The target is a small DUF2853 family protein from the Phyllobacteriaceae. The site in question is mostly helical, with a hydrophobic stretch bordered by charged residues and short loops. The binder is a 122-residue nanobody.

Target sequence: MDDHLADIRRYDPTADAEAVERIVKYLGVALRNPRSVHIDPQESRQIARVRDKWCSGRLGCSDGEKCHLATEMAALAMDGDGEKRRVTFYYLVAKQLGRLEAL

Starting nanobody: QVQLQESGGGLVQAGGSLRLSCAASGSTFNIKFMGWYRQAPGKEREFVATITSRGGAAYADSVKGRFTISRDNAKNTVYLQMNSLKPEDTAVYYCAVQEFASADLYEGYDYWGQGTQVTVSS

Predicted complex (target, then binder):
Amino acid sequence: MDDHLADIRRYDPTADAEAVERIVKYLGVALRNPRSVHIDPQESRQIARVRDKWCSGRLGCSDGEKCHLATEMAALAMDGDGEKRRVTFYYLVAKQLGRLEAL
Amino acid sequence: QVQLQESGGGLVQAGGSLRLSCAASGSTFNIKFMGWYRQAPGKEREFVATITSRGGAAYADSVKGRFTISRDNAKNTVYLQMNSLKPEDTAVYYCAVQEFASADLYEGYDYWGQGTQVTVSS
Repeated sequence: MDDHLADIRRYDPTADAEAVERIVKYLGVALRNPRSVHIDPQESRQIARVRDKWCSGRLGCSDGEKCHLATEMAALAMDGDGEKRRVTFYYLVAKQLGRLEAL
Repeated sequence: QVQLQESGGGLVQAGGSLRLSCAASGSTFNIKFMGWYRQAPGKEREFVATITSRGGAAYADSVKGRFTISRDNAKNTVYLQMNSLKPEDTAVYYCAVQEFASADLYEGYDYWGQGTQVTVSS
């Protein structure tokens, strides 16, 4: 069983299990699909969906530049890693936006 | 503990260039992001640019194409090349570093310099 909290804590040692659990619930069945459990931050269509559905939609960030920067910063934080977990990317985006408490 | 020292600020005419430097000293082995923020009088501090130890960079829309950030990991020094300067670029420029990707983009860098004044006259 993959431990999403442990993976996130490699980037944010202060990560809270409740925040991670809420992201896991949001992503739902996508986490059981090998095609979607990971994310490619260099694939523009995947990142556009994160900006639209996650940043703007679920997190309520109406500032397009902030959404772009948050996804770009999350991608930079994970650069050089092998397979990149979708839960971790979504967590880092929410952290960069200061919206973890909105979960 | 990390100390940051900025240099390179000054007065320049619109259209001109400046190069800012920021040297980090102290316990520097965990620095993940080094970057620049600026604050004009009466305004909130705003993001300008950041760079990782691997060389990946991000920029605010207002400076893209005019500013270039670079980093010398051996010297723990970050640079900001500022070209085509405009009066609205006038601000105190702060160097900032982050040890983890855990701080938010606008509020949460771990260490800050004292700032260097950049003034762009019309």

Numbering runs sequentially along each chain, not by an antibody scheme. At the start, the nanobody's CDR1, CDR2 and nearby framework lie along the target from E65 to D79, while CDR3 also reaches the target's D12, P13, K95 and Q96. Every structure and outcome here is computed, with no assay behind it. Each round makes substitutions in the parent, the best nanobody so far, and is judged against it.

When F33V+A103D is modeled in round 1, the complex is strongly destabilized. In the parent, F33 of CDR1 rests on the target's M73, L76 and A77, while A103 of CDR3 only grazes K95 and Q96. The variant has no reliable pose, so its contacts cannot be read. Valine may be too short to cover that hydrophobic patch, though the new aspartate could also contribute.

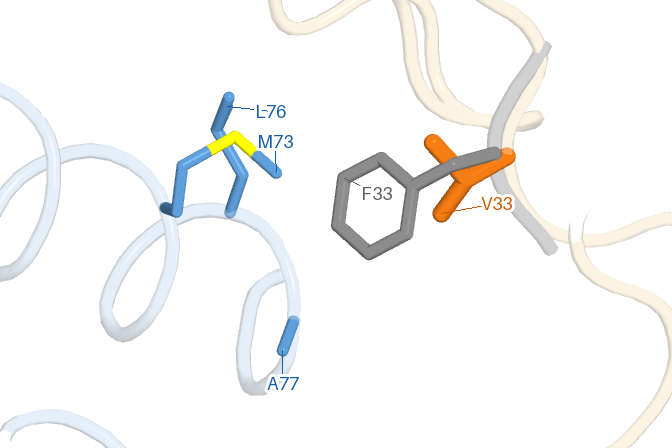
F33V beside target M73, L76 and A77, laid onto the parent's pose, with the old side chain gray, the new one orange and target residues blue. Here and below, any dashes link polar atoms that lie close in one sampled model; the text goes by what most predictions agree on, which may be fewer bonds.

For F33V+G56F in round 2, predicted binding is much lower, again without a dependable pose. G56 in CDR2 is only just in reach of the target's L76, and a phenylalanine may not fit there. Still, the two losses share F33V, which points toward the missing ring at 33.

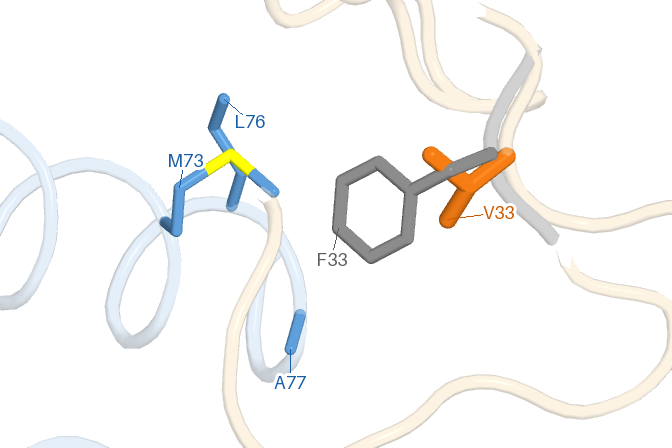
F33V laid onto the parent's pose, with target M73, L76 and A77.

Round 3 brings S102I+Y106G, both in CDR3, and predicted affinity stays about level. S102 touches the target's D12 and hydrogen-bonds to K95 through the backbone. Isoleucine instead lies against L92, K95 and Q96, with a main-chain hydrogen bond to Y11. Meanwhile, glycine at 106 gives up the tyrosine's contact with the target's K66. A gain at one position may be offsetting a loss at the other, and the parent stays.

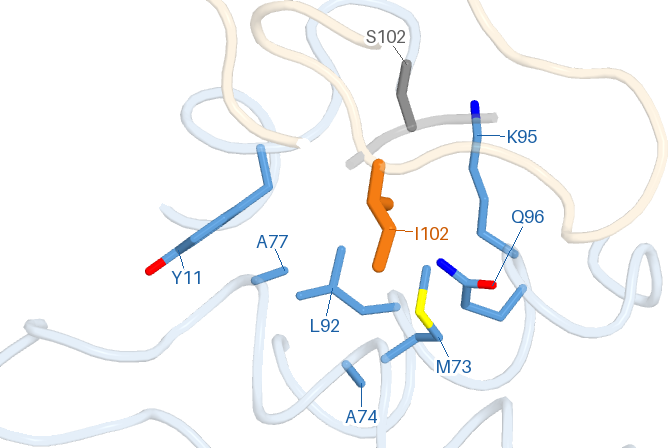
S102I among target Y11, M73, A74, A77, L92, K95 and Q96.

Round 4 tests G56A+Y106L, and the computed verdict is a loss. Alanine at 56 only skims the target's L76 and D79, and leucine at 106 still meets K66. Farther off, the nanobody's framework residue D61 loses its backbone hydrogen bond to the target's E65. That suggests a small shift in seating, but the local contacts offer no clear explanation.

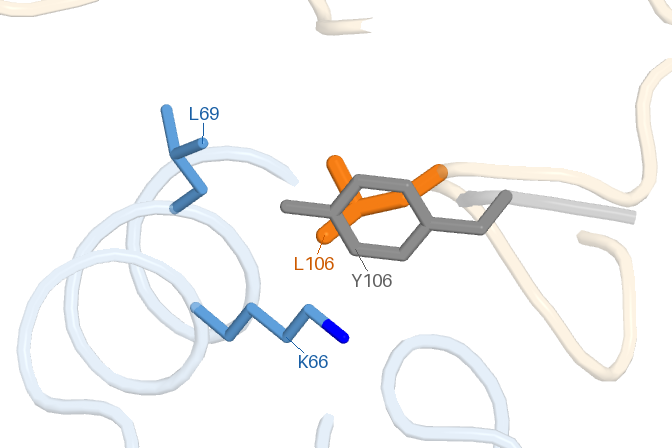
Y106L next to target K66 and L69.

Under K32Y+D104N in round 5, interaction with the target is predicted to be favored. K32 in CDR1 simply leans on the target's A77. Tyrosine keeps that contact and adds a hydrogen bond to the backbone of L76, a plausible fit for a flat ring with a polar tip. In CDR3, D104 sits against the target's Q96 and G98, whereas the neutral asparagine only brushes them and K95. The nanobody's A101 also gains contact with A77, and S102 trades its hydrogen bond to K95 for packing. The contacts make Y32 the likelier contributor, though neither substitution is tested alone. Both pass into the new parent.

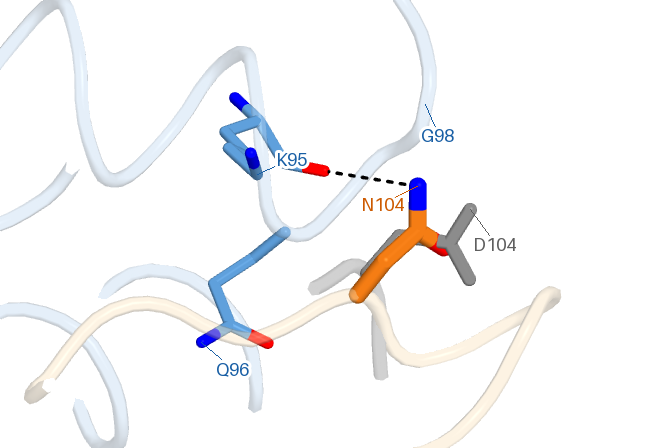
D104N near target K95, Q96 and G98.

If T50A+Y59M is built into CDR2, as in round 6, the target is expected to find the nanobody an essentially unchanged partner. Alanine at 50 touches the target's M73 just as threonine does, and methionine at 59 is as marginal to L69 as tyrosine is. Neither hydroxyl appears to matter much, and neither substitution is kept.

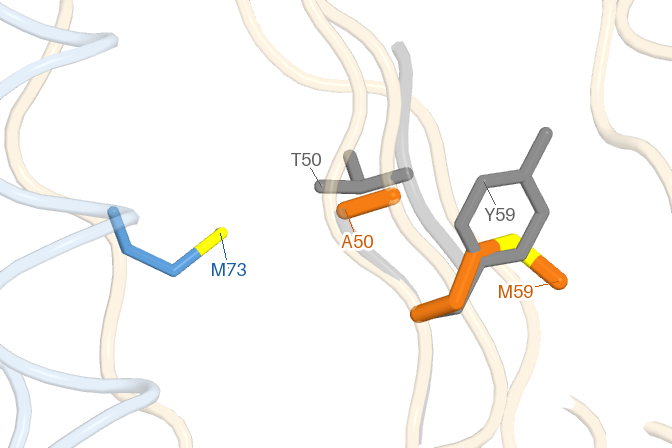
T50A+Y59M, shown with target M73.

When Y32F+A58G is modeled in round 7, the complex is destabilized. Phenylalanine at 32 still covers the target's A77, but without a hydroxyl it loses the bond to the L76 backbone. Glycine at 58 in CDR2 removes the methyl group that rests on the target's E72. The nanobody's F33 also comes away from M73 and L76, so these two small deletions seem to loosen the packing between them.

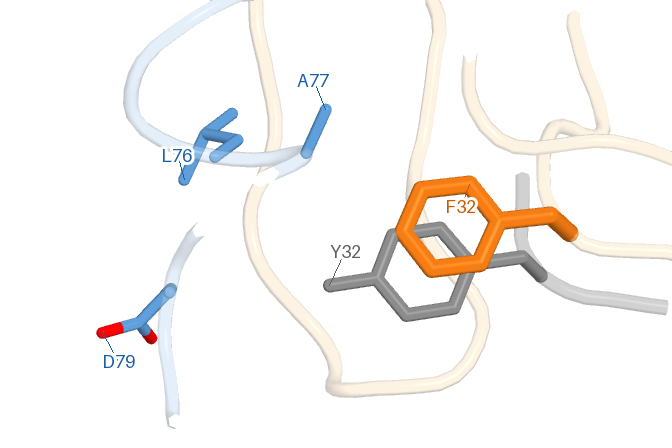
Y32F beside target L76, A77 and D79.

For R54D+F100Y in round 8, predicted binding is far lower, and no trustworthy pose emerges. The parent's R54, in CDR2, lies over the target's D79 and G80 and hydrogen-bonds to the D79 backbone. An aspartate would set one negative charge beside another, a likely source of repulsion. F100 in CDR3 rests on the target's P13, and the effect of its added hydroxyl cannot be separated out.

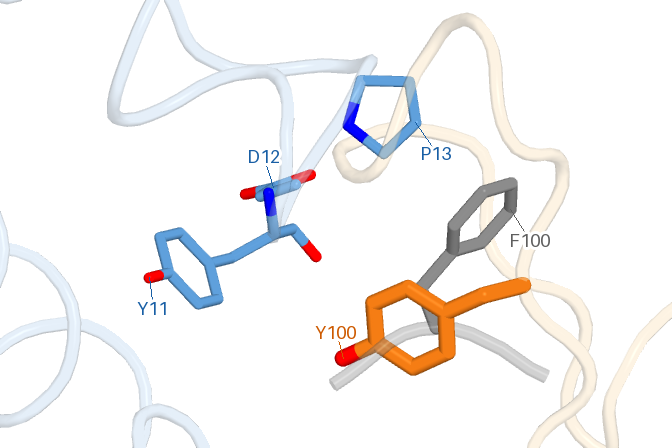
F100Y laid onto the parent's pose, with target Y11, D12 and P13.

Round 9 introduces A58Y+N104Y, and predicted affinity declines sharply. Locally, both tyrosines add contacts. Y58 keeps the target's E72, reaches L69 and hydrogen-bonds to H68, while Y104 settles against K95 and G98. Elsewhere, however, the nanobody's Y32 stops packing on A77 and moves its hydrogen bond from the backbone of L76 to that of A77, and D61 loses its bond to E65. The extra bulk may be nudging the whole nanobody out of position, a reminder that new contacts need not improve the fit.

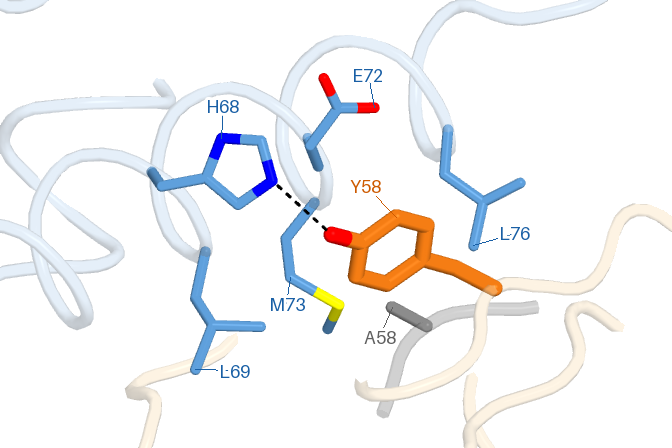
A58Y among target H68, L69, E72, M73 and L76.

Round 10 tests Y32I+G56N, and the computed verdict is a heavy loss. Isoleucine at 32 makes no lasting contact, giving up both the target's A77 and the bond to L76. Asparagine at 56 does more than glycine, touching L76 and hydrogen-bonding to D79, but the nanobody's D61 lets go of E65. A short, branched side chain probably cannot match the tyrosine's reach, although N56 may carry a cost of its own.

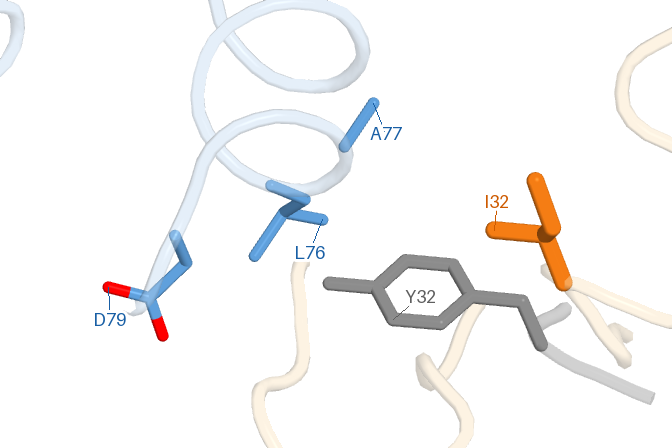
Y32I beside target L76, A77 and D79.

Under F33D+F100I in round 11, interaction is predicted to be strongly disfavored, with no credible pose to inspect. Aspartate at 33 would press a charge against the target's nonpolar M73, L76 and A77, which usually costs a great deal in lost hydration. Isoleucine at 100 also removes the ring that lies on the target's P13, so either substitution could be responsible.

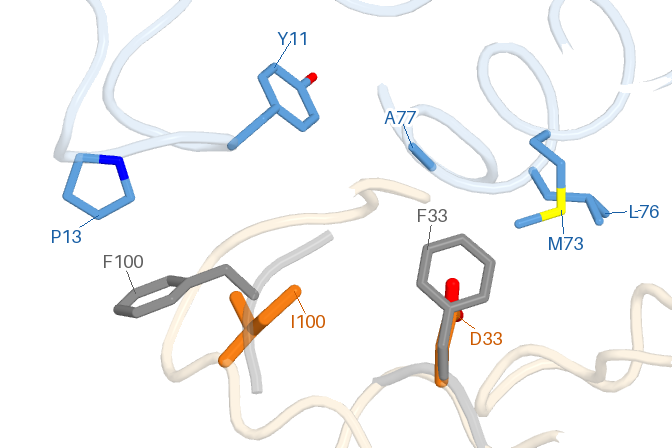
F33D+F100I laid onto the parent's pose, with target Y11, P13, M73, L76 and A77.

If S102G+L105Q is built into CDR3 in round 12, the target is expected to find the nanobody a much looser partner. The parent's L105 sits on the target's L69 and shares a main-chain hydrogen bond with Q96. Glutamine holds neither contact, perhaps because its amide suits a leucine surface poorly. Glycine at 102 retains only glancing contact with the target's Y11, D12 and K95, and may also leave the loop more flexible.

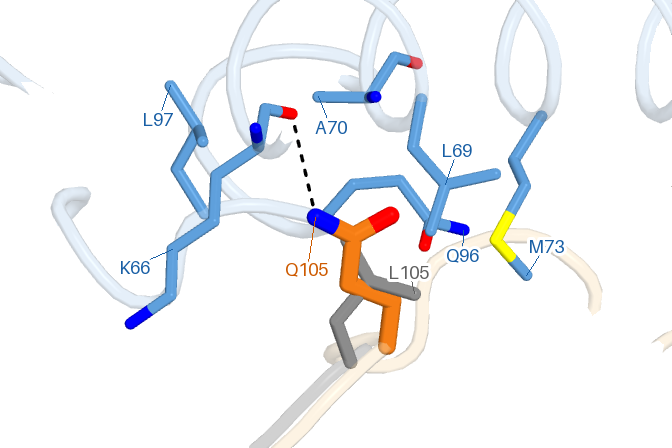
L105Q among target K66, L69, A70, M73, Q96 and L97.

When Y32L+Y106L is modeled in round 13, the complex is destabilized. Leucine at 32, like isoleucine, fails to hold the target's L76 or A77. Leucine at 106 keeps K66 but lacks the tyrosine's contact with L97 in this parent. The nanobody's A101 and S102 lose their packing too. All three replacements for Y32 have now dropped its hydrogen bond and fared worse, suggesting that the bond matters, though each comes with a second substitution.

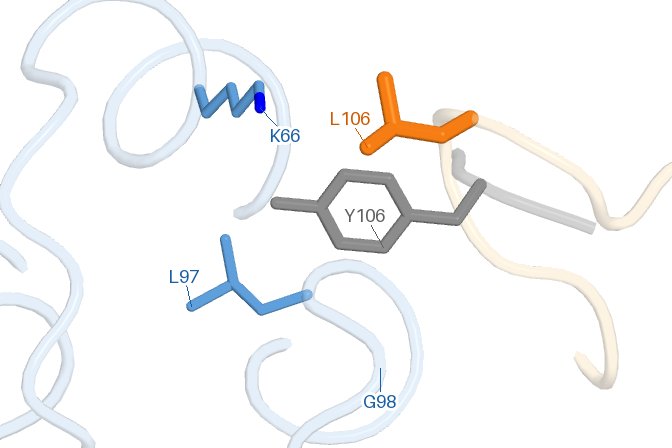
Y106L near target K66, L97 and G98.

For F33Y+Y109N in round 14, predicted binding is lower. Tyrosine at 33 keeps the target's M73 but loses L76 and A77, so even one added hydroxyl may unsettle the ring on this nonpolar patch. Y109 in CDR3 is only at the fringe of M73, and asparagine there makes no stable contact, a smaller visible change.

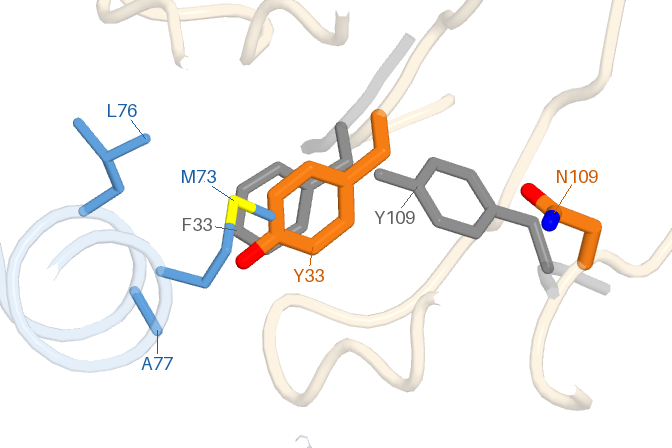
F33Y+Y109N, shown with target M73, L76 and A77.

Round 15 brings R54I+N104S, and predicted affinity declines. Isoleucine at 54 still touches the target's D79, but loses G80 and the hydrogen bond to the D79 backbone. Serine at 104 skims K95, Q96 and G98 just as asparagine does. Together with round 8, this suggests that the acidic loop prefers a long, positively charged partner.

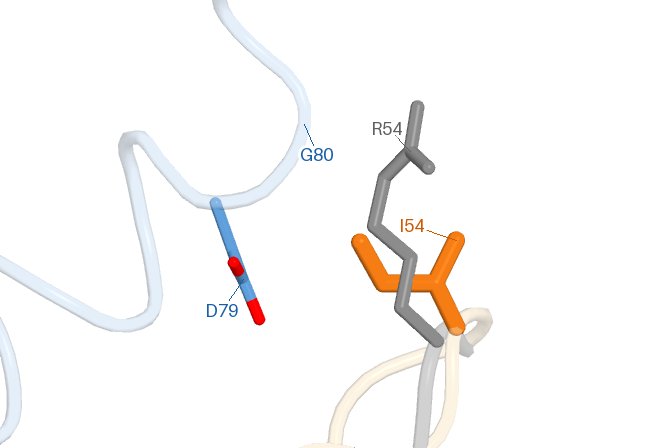
R54I beside target D79 and G80.

Round 16 tests S102Y+A103P, and the computed verdict is a gain. Where S102 touches only the target's D12 and K95, tyrosine nestles among M73, A74, A77, L92, K95 and Q96 and hydrogen-bonds to the L92 backbone. It appears to fill the space between two helices that isoleucine only partly occupies in round 3. Proline at 103 keeps the backbone hydrogen bond to Q96, adds contact with M73 and may stiffen the loop. The nanobody's N104 and L105 gain hydrogen bonds to Q96, and R54 exchanges its backbone bond for a salt bridge with D79, while F100 leaves P13 and A101 leaves A77. The two substitutions share the credit, and both are kept.

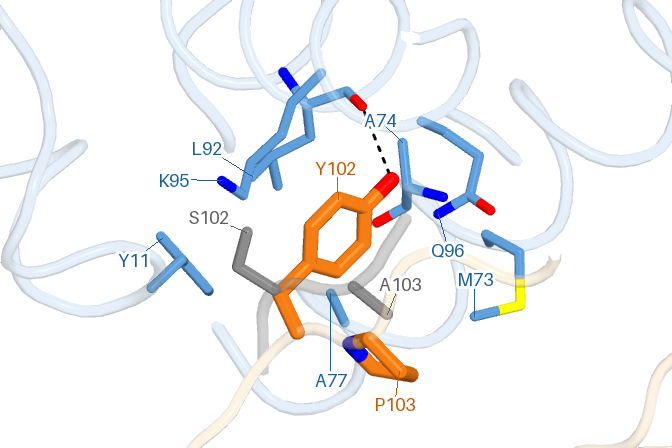
S102Y+A103P among target Y11, M73, A74, A77, L92, K95 and Q96.

The best design overall is therefore K32Y+S102Y+A103P+D104N. It is predicted to bind better than the starting nanobody, with moderate confidence in the modeled interface.

Final nanobody: QVQLQESGGGLVQAGGSLRLSCAASGSTFNIYFMGWYRQAPGKEREFVATITSRGGAAYADSVKGRFTISRDNAKNTVYLQMNSLKPEDTAVYYCAVQEFAYPNLYEGYDYWGQGTQVTVSS

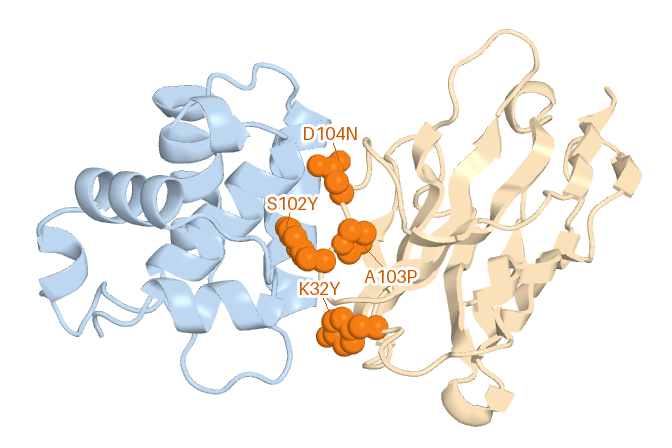
The whole final complex, with the target pale blue, the nanobody pale orange and the side chains that differ from the start as orange spheres.

Bearing in mind that substitutions always come in pairs, the predictions favor a binder that covers the target's L69, M73, L76 and A77 with nonpolar side chains, notably phenylalanine at nanobody position 33 and leucine at 105. They favor tyrosines at 32 and 102, which can hydrogen-bond to the target's backbone at L76 and L92, with the ring at 102 lodged between helices. Arginine at 54 suits the target's D79, and proline at 103 with asparagine at 104 fits along Q96. Positions 50 and 59 look tolerant, while 56 and 58 seem best left as glycine and alanine. The predictions argue against shrinking the rings at 32 and 33, adding polarity at 33 or 105, placing an acid opposite D79, and putting bulky rings at 58 and 104 together.